Q: An isoleucine on one of the target's helices is ringed by binder side chains in the starting model. The target is a DUF1858 domain-containing protein from an Elusimicrobiota bacterium, and the design is a 75-residue minibinder.

Target: MEEKIINPDWTLFEILEKYPQAENVLYSLGFAGVKNPVMKNTHARIMTLRKGCSHLGIEEKKVKEELEKAGFKISF

Starting binder: SNMLRNKLIDEGIEHLKKLIEKTKKHKDEEIKKAAEIVLNILETEREKISEQEAKDYLKAIDFLESEFEERKAAQ

A model of the two together, with the target as the first chain:
């Protein structure tokens, strides 16, 4: 079984380019910009998942749990 | 109306041009590429950008400037 590995130091844009199916999970976690066309072209291109957690006050543990429920694997 | 919308778009374009010049002095290819993408959108898709989107772009440009300044200070 192929693991869908997400590197937390990829930008949000890179994650969504590789795994478009992560969009809804990231949105539900509080990464509202992943569905906003303006923010996709700005914030998502320079914000890594790790930095986004820090800047938005989103717990890395919660992000890991929800991404793993959706079939991804991630280590912060 | 269109006057406010165009004023906001023009403001965004001017801020982006200044930011791009700053990224040449303190090299930051990620910020430069993002700024160039947004600049192209504002210059070539002006008629498709709503007033609210123009406001959102100005906020996003402020974000890019803040990120640039943070990265520059960390050098």
């Amino acid at each position: 079984m192929e693991e869908k590995i997400i590197n937390p130091d990829w930008t949000l844009f890179e994650i969504l380019e590789k795994y478009p199916q992560a969009e809804n999970v990231l949105y539900s976690l509080g990464f509202a910009g992943v569905k906003n066309p303006v923010m996709k072209n700005t914030h998502a291109r320079i914000m890594t998942l790790r930095k986004g957690c820090s800047h938005l006050g989103i717990e890395e543990k919660k992000v890991k749990e929800e991404l793993e429920k959706a079939g991804f694997k991630i280590s912060f | 109306s269109n006057m406010l919308r165009n004023k906001l778009i023009d403001e965004g374009i001017e801020h982006l041009k200044k930011l791009i010049e700053k990224t040449k002095k303190h090299k930051d290819e990620e910020i430069k590429k993002a700024a160039e993408i947004v600049l192209n959108i504002l210059e070539t898709e002006r008629e498709k950008i709503s007033e609210q989107e123009a406001k959102d772009y100005l906020k996003a440009i402020d974000f890019l400037e803040s990120e640039f300044e943070e990265r520059k200070a960390a050098q």

How do they meet?

A: Every structure here is model-generated, and every effect on binding is predicted from scores of those interfaces, not measured. That isoleucine, target Ile46, touches binder Ile31, Phe63, Leu64 and Glu67. Phe63 also lies against target His43 and Met47, while Glu67 forms a salt bridge with target Lys51. The binder's second and third helices supply the contacts.

Q: What happens with binder Val38 to Ala and Phe63 to Tyr?

A: The variant scores below the starting design, which remains the running best. Binder Val38 only grazes target Asn41 and Thr42, whereas Phe63 sits in a largely nonpolar patch. A hydroxyl may be unwelcome there, but the variant has no reliable placement, and either substitution could be responsible.

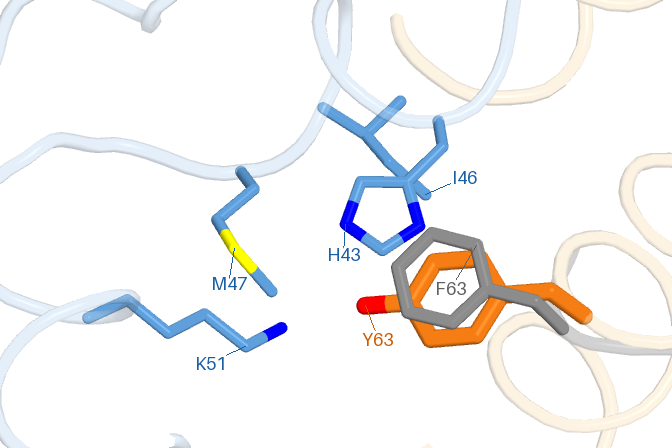
Binder Phe63 to Tyr beside target His43, Ile46, Met47 and Lys51, with the old side chain gray, the new one orange and target residues blue. In every panel, a dashed line is a polar contact in that particular model; only those that persist from model to model count as bonds in the text.

Q: And binder Phe63 to Tyr together with Ile37 to Leu and Tyr57 to Phe?

A: This also scores below the start. Originally Ile37 rests on target Arg45 and Tyr57 on target Val38; the new contacts are uncertain. Tyr63 is common to both variants, which casts suspicion on it without isolating it.

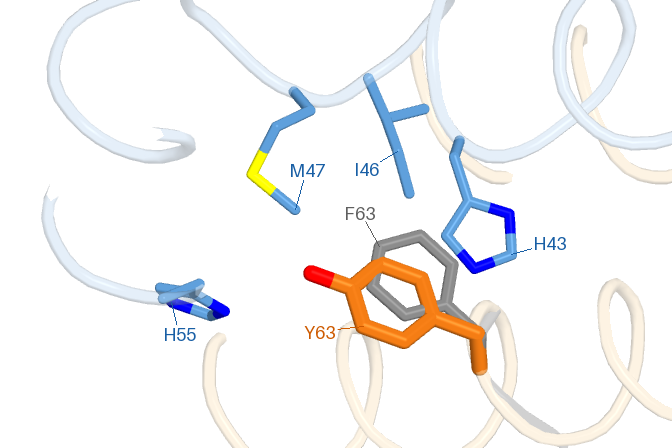
Binder Phe63 to Tyr, overlaid on the earlier pose, with target His43, Ile46, Met47 and His55.

Q: What about Asn2 to Leu, in the binder's first helix?

A: It scores about level with the start and is not kept. Neither side chain makes lasting contact with the target, so the added hydrophobic surface apparently has nothing to cover.

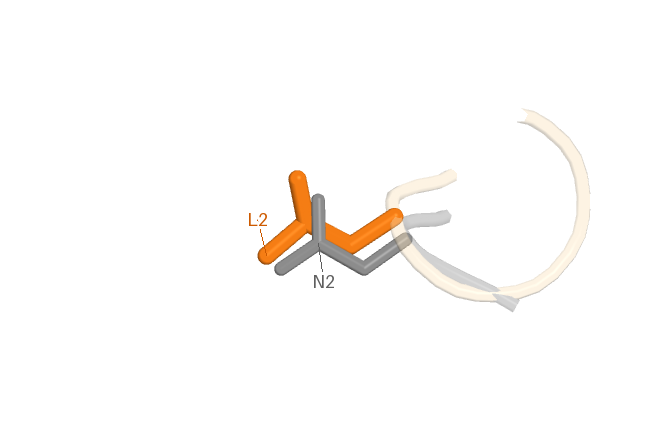
Binder Asn2 to Leu, with the old binder overlaid on the new pose and no target residue close enough to draw.

Q: And its neighbour, Met3 to Phe?

A: Again the score is essentially unchanged, and Met3 stays. The ring, like the methionine, finds no steady partner on the target.

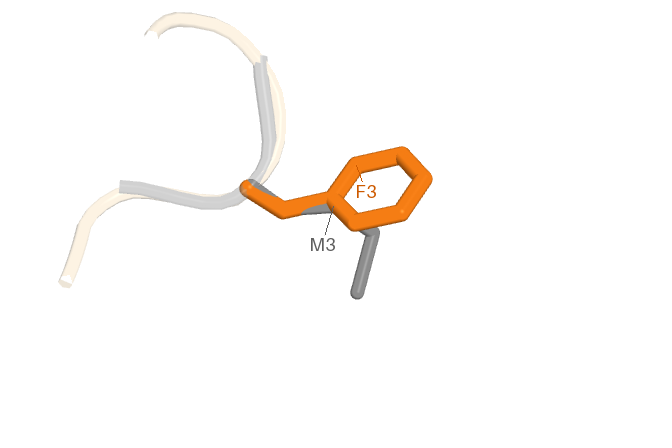
Binder Met3 to Phe, with the old binder overlaid on the new pose and no target residue nearby.

Q: How do binder Ile37 to Gln, Phe63 to Met and Glu67 to Asp fare?

A: Together they score below the start, with no dependable docking arrangement. Gln puts a polar group where Ile37 meets target Arg45, Met removes the ring beside target Ile46, and Asp shortens the reach toward target Lys51. Any of these could contribute.

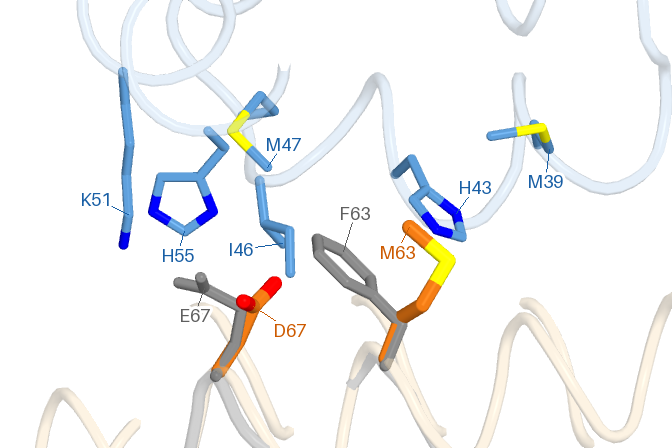
Binder Phe63 to Met and Glu67 to Asp, overlaid on the earlier pose, near target His43, Ile46, Met47 and Lys51.

Q: What does binder Leu64 to Pro do?

A: It scores below the starting design. Leu64 covers target Thr42 and Ile46 from within the third helix. Proline lacks the backbone NH that a helix uses for hydrogen bonding, so it probably distorts this segment as well as removing the leucine's packing. Where the variant sits is unresolved.

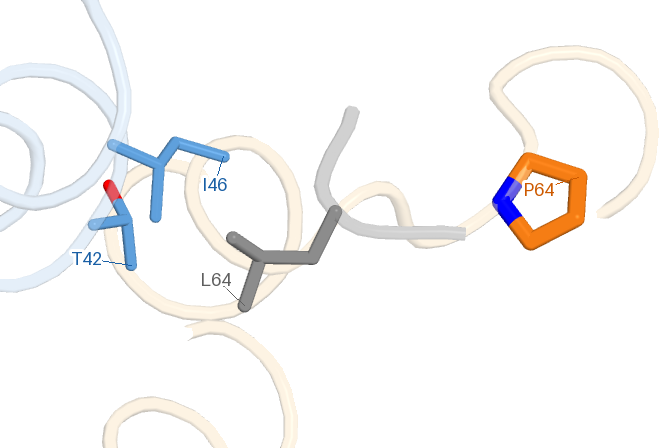
Binder Leu64 to Pro, overlaid on the earlier pose, with target Thr42 and Ile46.

Q: What about binder Glu30 to Arg with Asp56 to Ser?

A: This pair scores far above the start and becomes the running best. Glu30, in the second helix, only brushes target Ile46, but Arg30 lies against target Thr11 and forms a salt bridge with target Glu14. Ser56 touches target Val38 just as Asp56 does, and binder Ile37 gains contact with target Asn41. Offering a positive charge to an acidic residue is the likelier explanation, though the substitutions are not separated.

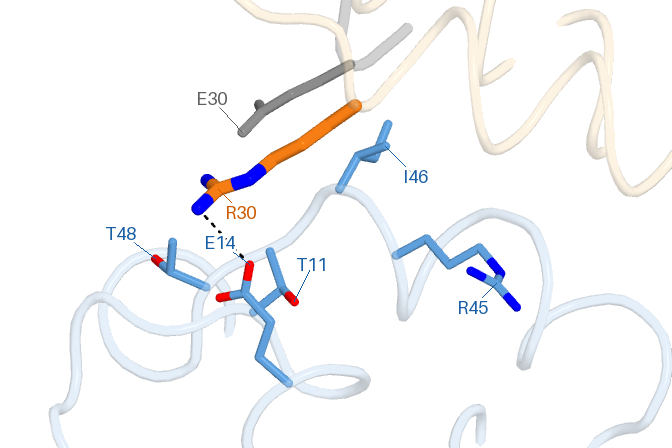
Binder Glu30 to Arg with target Thr11, Glu14, Arg45, Ile46 and Thr48.

Q: On that background, what comes of binder Ala34 to Phe, Val38 to Thr and Ser56 back to Asp?

A: The variant scores above the running best, and all three substitutions carry forward. Ala34 reaches only target Arg45, whereas Phe34 spreads across target Thr42, Arg45 and Ile46. Binder Thr38 remains at the fringe, and the restored Asp56 now meets target Ala32 and Met39.

The binder also shifts. Its Arg30 leaves target Thr11 and Glu14 for Ile46, its Ile31 loses target Ile46, and its Ile37 and Ile41 gain target Thr42 and Val38, respectively. The ring's broader coverage plausibly helps, but credit belongs to the set. Evidently this pose can do without the Glu14 salt bridge.

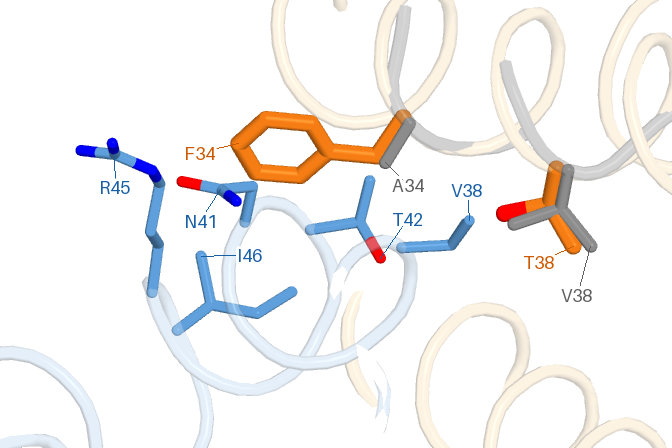
Binder Ala34 to Phe and Val38 to Thr, with the old binder overlaid on the new pose, beside target Val38, Asn41, Thr42, Arg45 and Ile46.

Q: What about binder Phe34 to Lys, Asp56 to Asn and Ala60 to Met?

A: That combination scores far below the running best and cannot be placed with confidence. Lys replaces the ring with a positive charge near target Arg45, Asn removes the charge beside target Ala32 and Met39, and Met adds bulk where Ala60 fits against target Met39 and His43. Repulsion and crowding are both reasonable guesses.

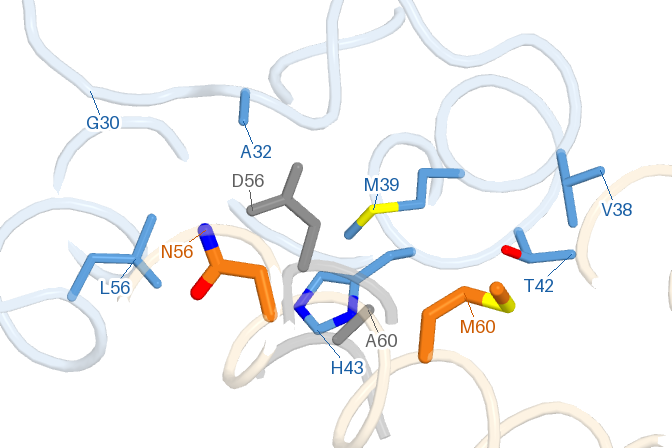
Binder Ala60 to Met and Asp56 to Asn near target Ala32, Val38, Met39, Thr42 and His43.

Q: And binder Ile37 to Met with Lys59 to Asp?

A: The score falls far below the running best. Met37 keeps the contact with target Thr42, and Asp59 keeps that with target Leu56 while adding a backbone hydrogen bond to target His55. These contacts do not explain the drop.

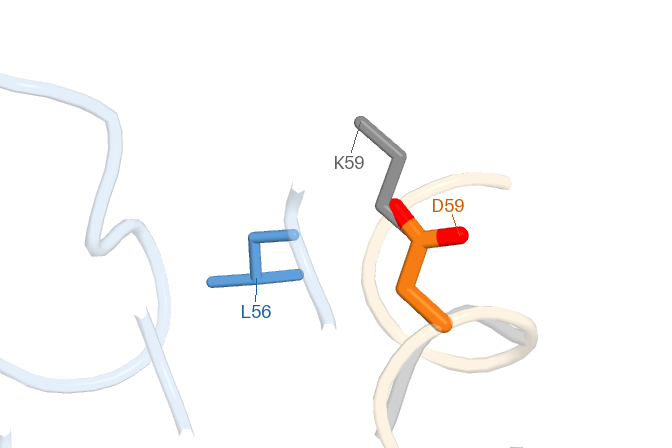
Binder Lys59 to Asp beside target Leu56.

Q: Does binder Glu45 to Gln change anything?

A: It scores on a par with the running best and is not adopted. This second-helix position has no persistent target contact with or without its charge.

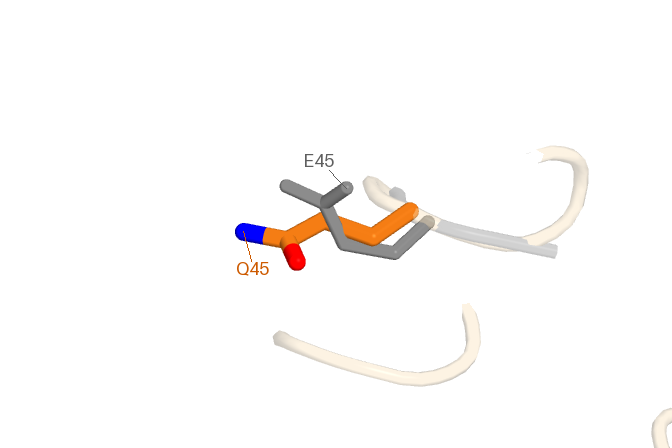
Binder Glu45 to Gln, with no target residue close enough to draw.

Q: What happens with binder Phe63 to Ser?

A: It scores far below the running best. In the current pose, Phe63 nestles among target His43, Ile46, Met47, Lys51 and His55, and its backbone hydrogen-bonds to His55. The serine variant has no trustworthy pose. Since this substitution stands alone, the loss traces to position 63, presumably because a small polar side chain cannot fill the ring's space.

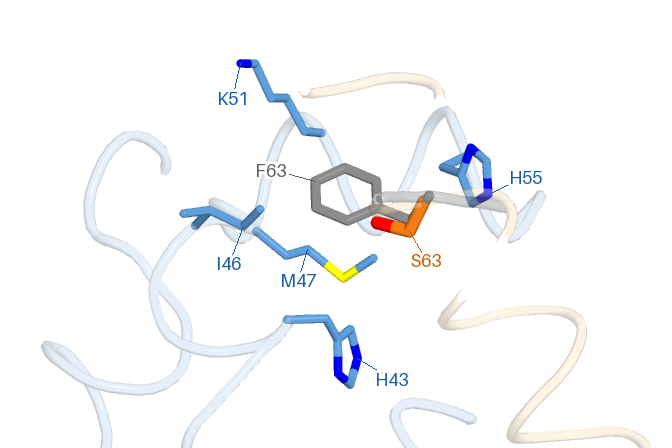
Binder Phe63 to Ser, overlaid on the earlier pose, with target His43, Ile46, Met47, Lys51 and His55.

Q: And binder Ile41 to Ala?

A: This one scores above the running best and takes its place. Ala41 still touches target Val38, as the isoleucine does, while binder Arg30 and Leu64 stop packing against target Ile46. A smaller side chain may let the second helix settle more comfortably, although no new contact accounts for the gain.

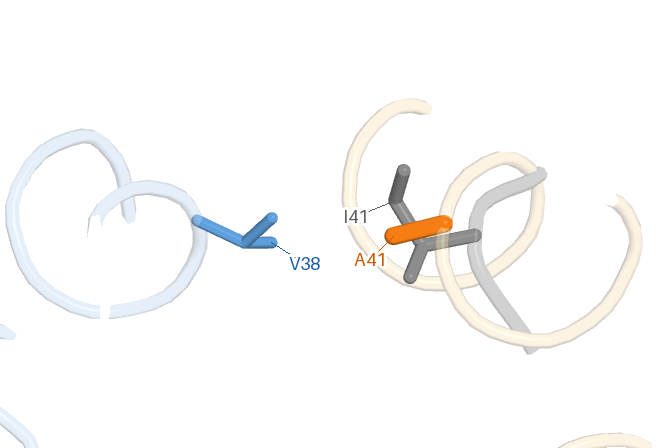
Binder Ile41 to Ala beside target Val38.

Q: How does binder Ala60 to Leu compare?

A: It scores below the new running best. Both side chains contact target Met39 and His43, so the extra bulk brings no new partner. The space probably suits a methyl group, which also fits the earlier variant containing Met60.

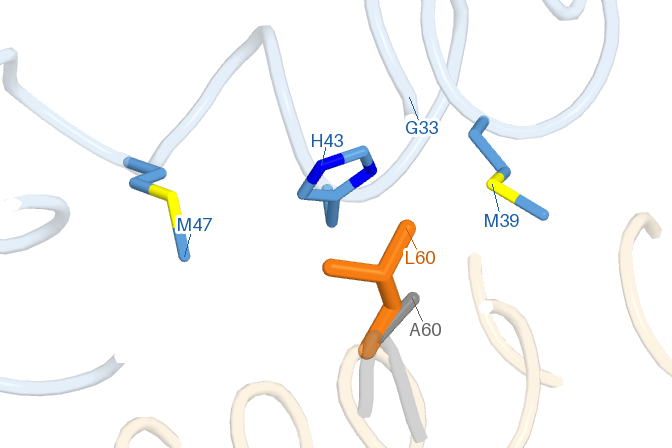
Binder Ala60 to Leu with target Gly33, Met39, His43 and Met47.

Q: What about binder Phe63 to His with Glu70 to Asp?

A: The pair scores below the running best. His63 retains target Ile46, Met47 and His55, including the backbone hydrogen bond, but loses His43 and Lys51. Glu70 forms a salt bridge with target Lys51, which the shorter Asp hardly reaches. Binder Leu64 regains target Ile46. The smaller, more polar ring, the lost bridge, or both could explain the decline.

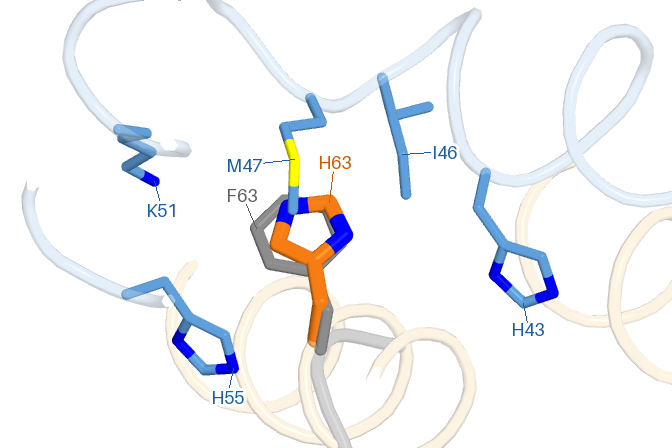
Binder Phe63 to His with target His43, Ile46, Met47, Lys51 and His55.

Q: And binder Thr38 to Ile with Asp62 to Thr?

A: They score about even with the running best, so neither is kept. Ile38 turns a glancing touch on target Thr42 into packing. Thr62 preserves the hydrogen bond to target His55 but no longer lies against it. Binder Lys59 adds a backbone hydrogen bond to that histidine, and binder Leu64 regains target Ile46. Gains and losses may cancel.

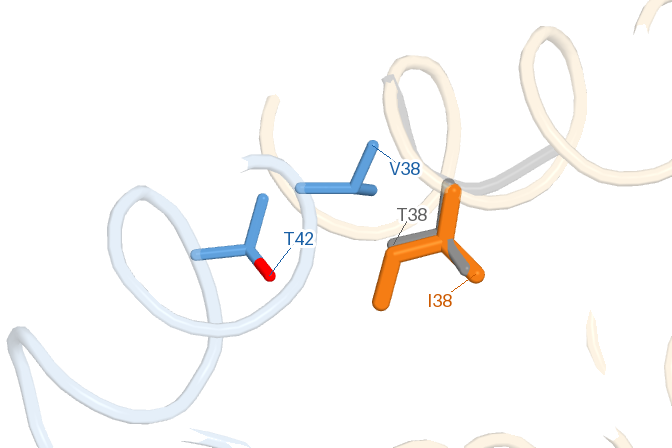
Binder Thr38 to Ile beside target Val38 and Thr42.

Q: What does binder Arg30 to Tyr do?

A: It scores below the running best. Arg30 now donates a hydrogen bond to the backbone of target Arg45, and Tyr30 trades that for contact with target Ile46. A long, flexible, positively charged donor seems better suited here than a ring.

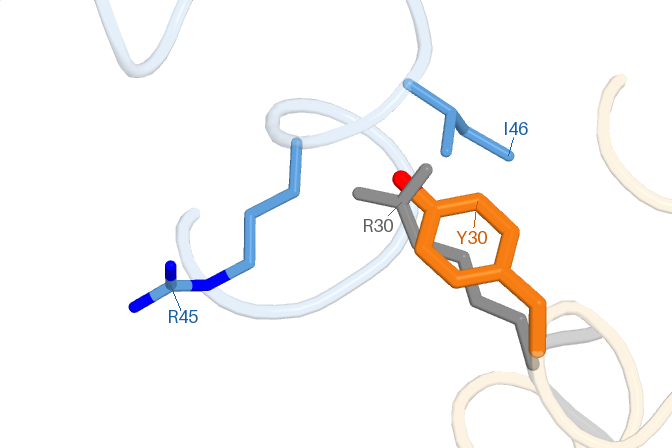
Binder Arg30 to Tyr beside target Arg45 and Ile46.

Q: Which design is best overall?

A: The one carrying binder Glu30 to Arg, Ala34 to Phe, Val38 to Thr and Ile41 to Ala, with Asp56 restored. It scores far above the start, and its interface is predicted with confidence.

Final binder: SNMLRNKLIDEGIEHLKKLIEKTKKHKDERIKKFAEITLNALETEREKISEQEAKDYLKAIDFLESEFEERKAAQ

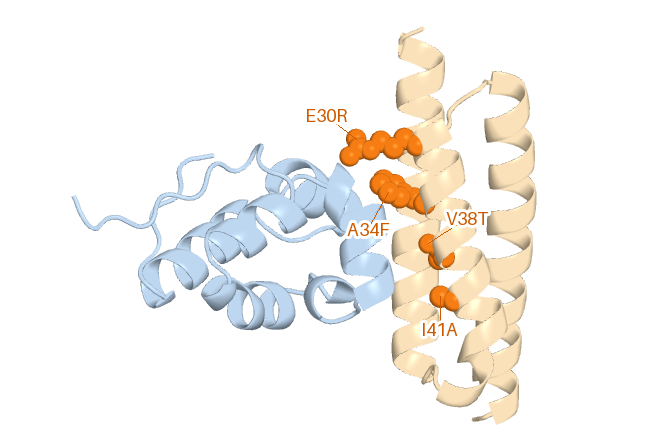
The whole final complex, with the target pale blue, the binder pale orange and side chains that differ from the start as orange spheres.

Q: So what does this target want from a binder?

A: The predictions favor aromatic rings around target Ile46. Binder Phe63 has the strongest support, filling the patch that includes target His43, Met47 and His55. Binder Phe34 covers target Thr42 and Arg45, though its contribution is never isolated. Small residues are favored at binder position 41, facing target Val38, and position 60, facing target Met39 and His43.

Around that core, the best model has binder Arg30 hydrogen-bonding to the target backbone, Tyr57 to target Asn36 and Asp62 to target His55, with the long acids Glu67 and Glu70 reaching target Lys51. On the binder, the predictions argue against a small polar residue at 63, extra bulk at 41 or 60, tyrosine at 30, proline at 64, and Met37 combined with Asp59. The substitutions away from the interface make little difference.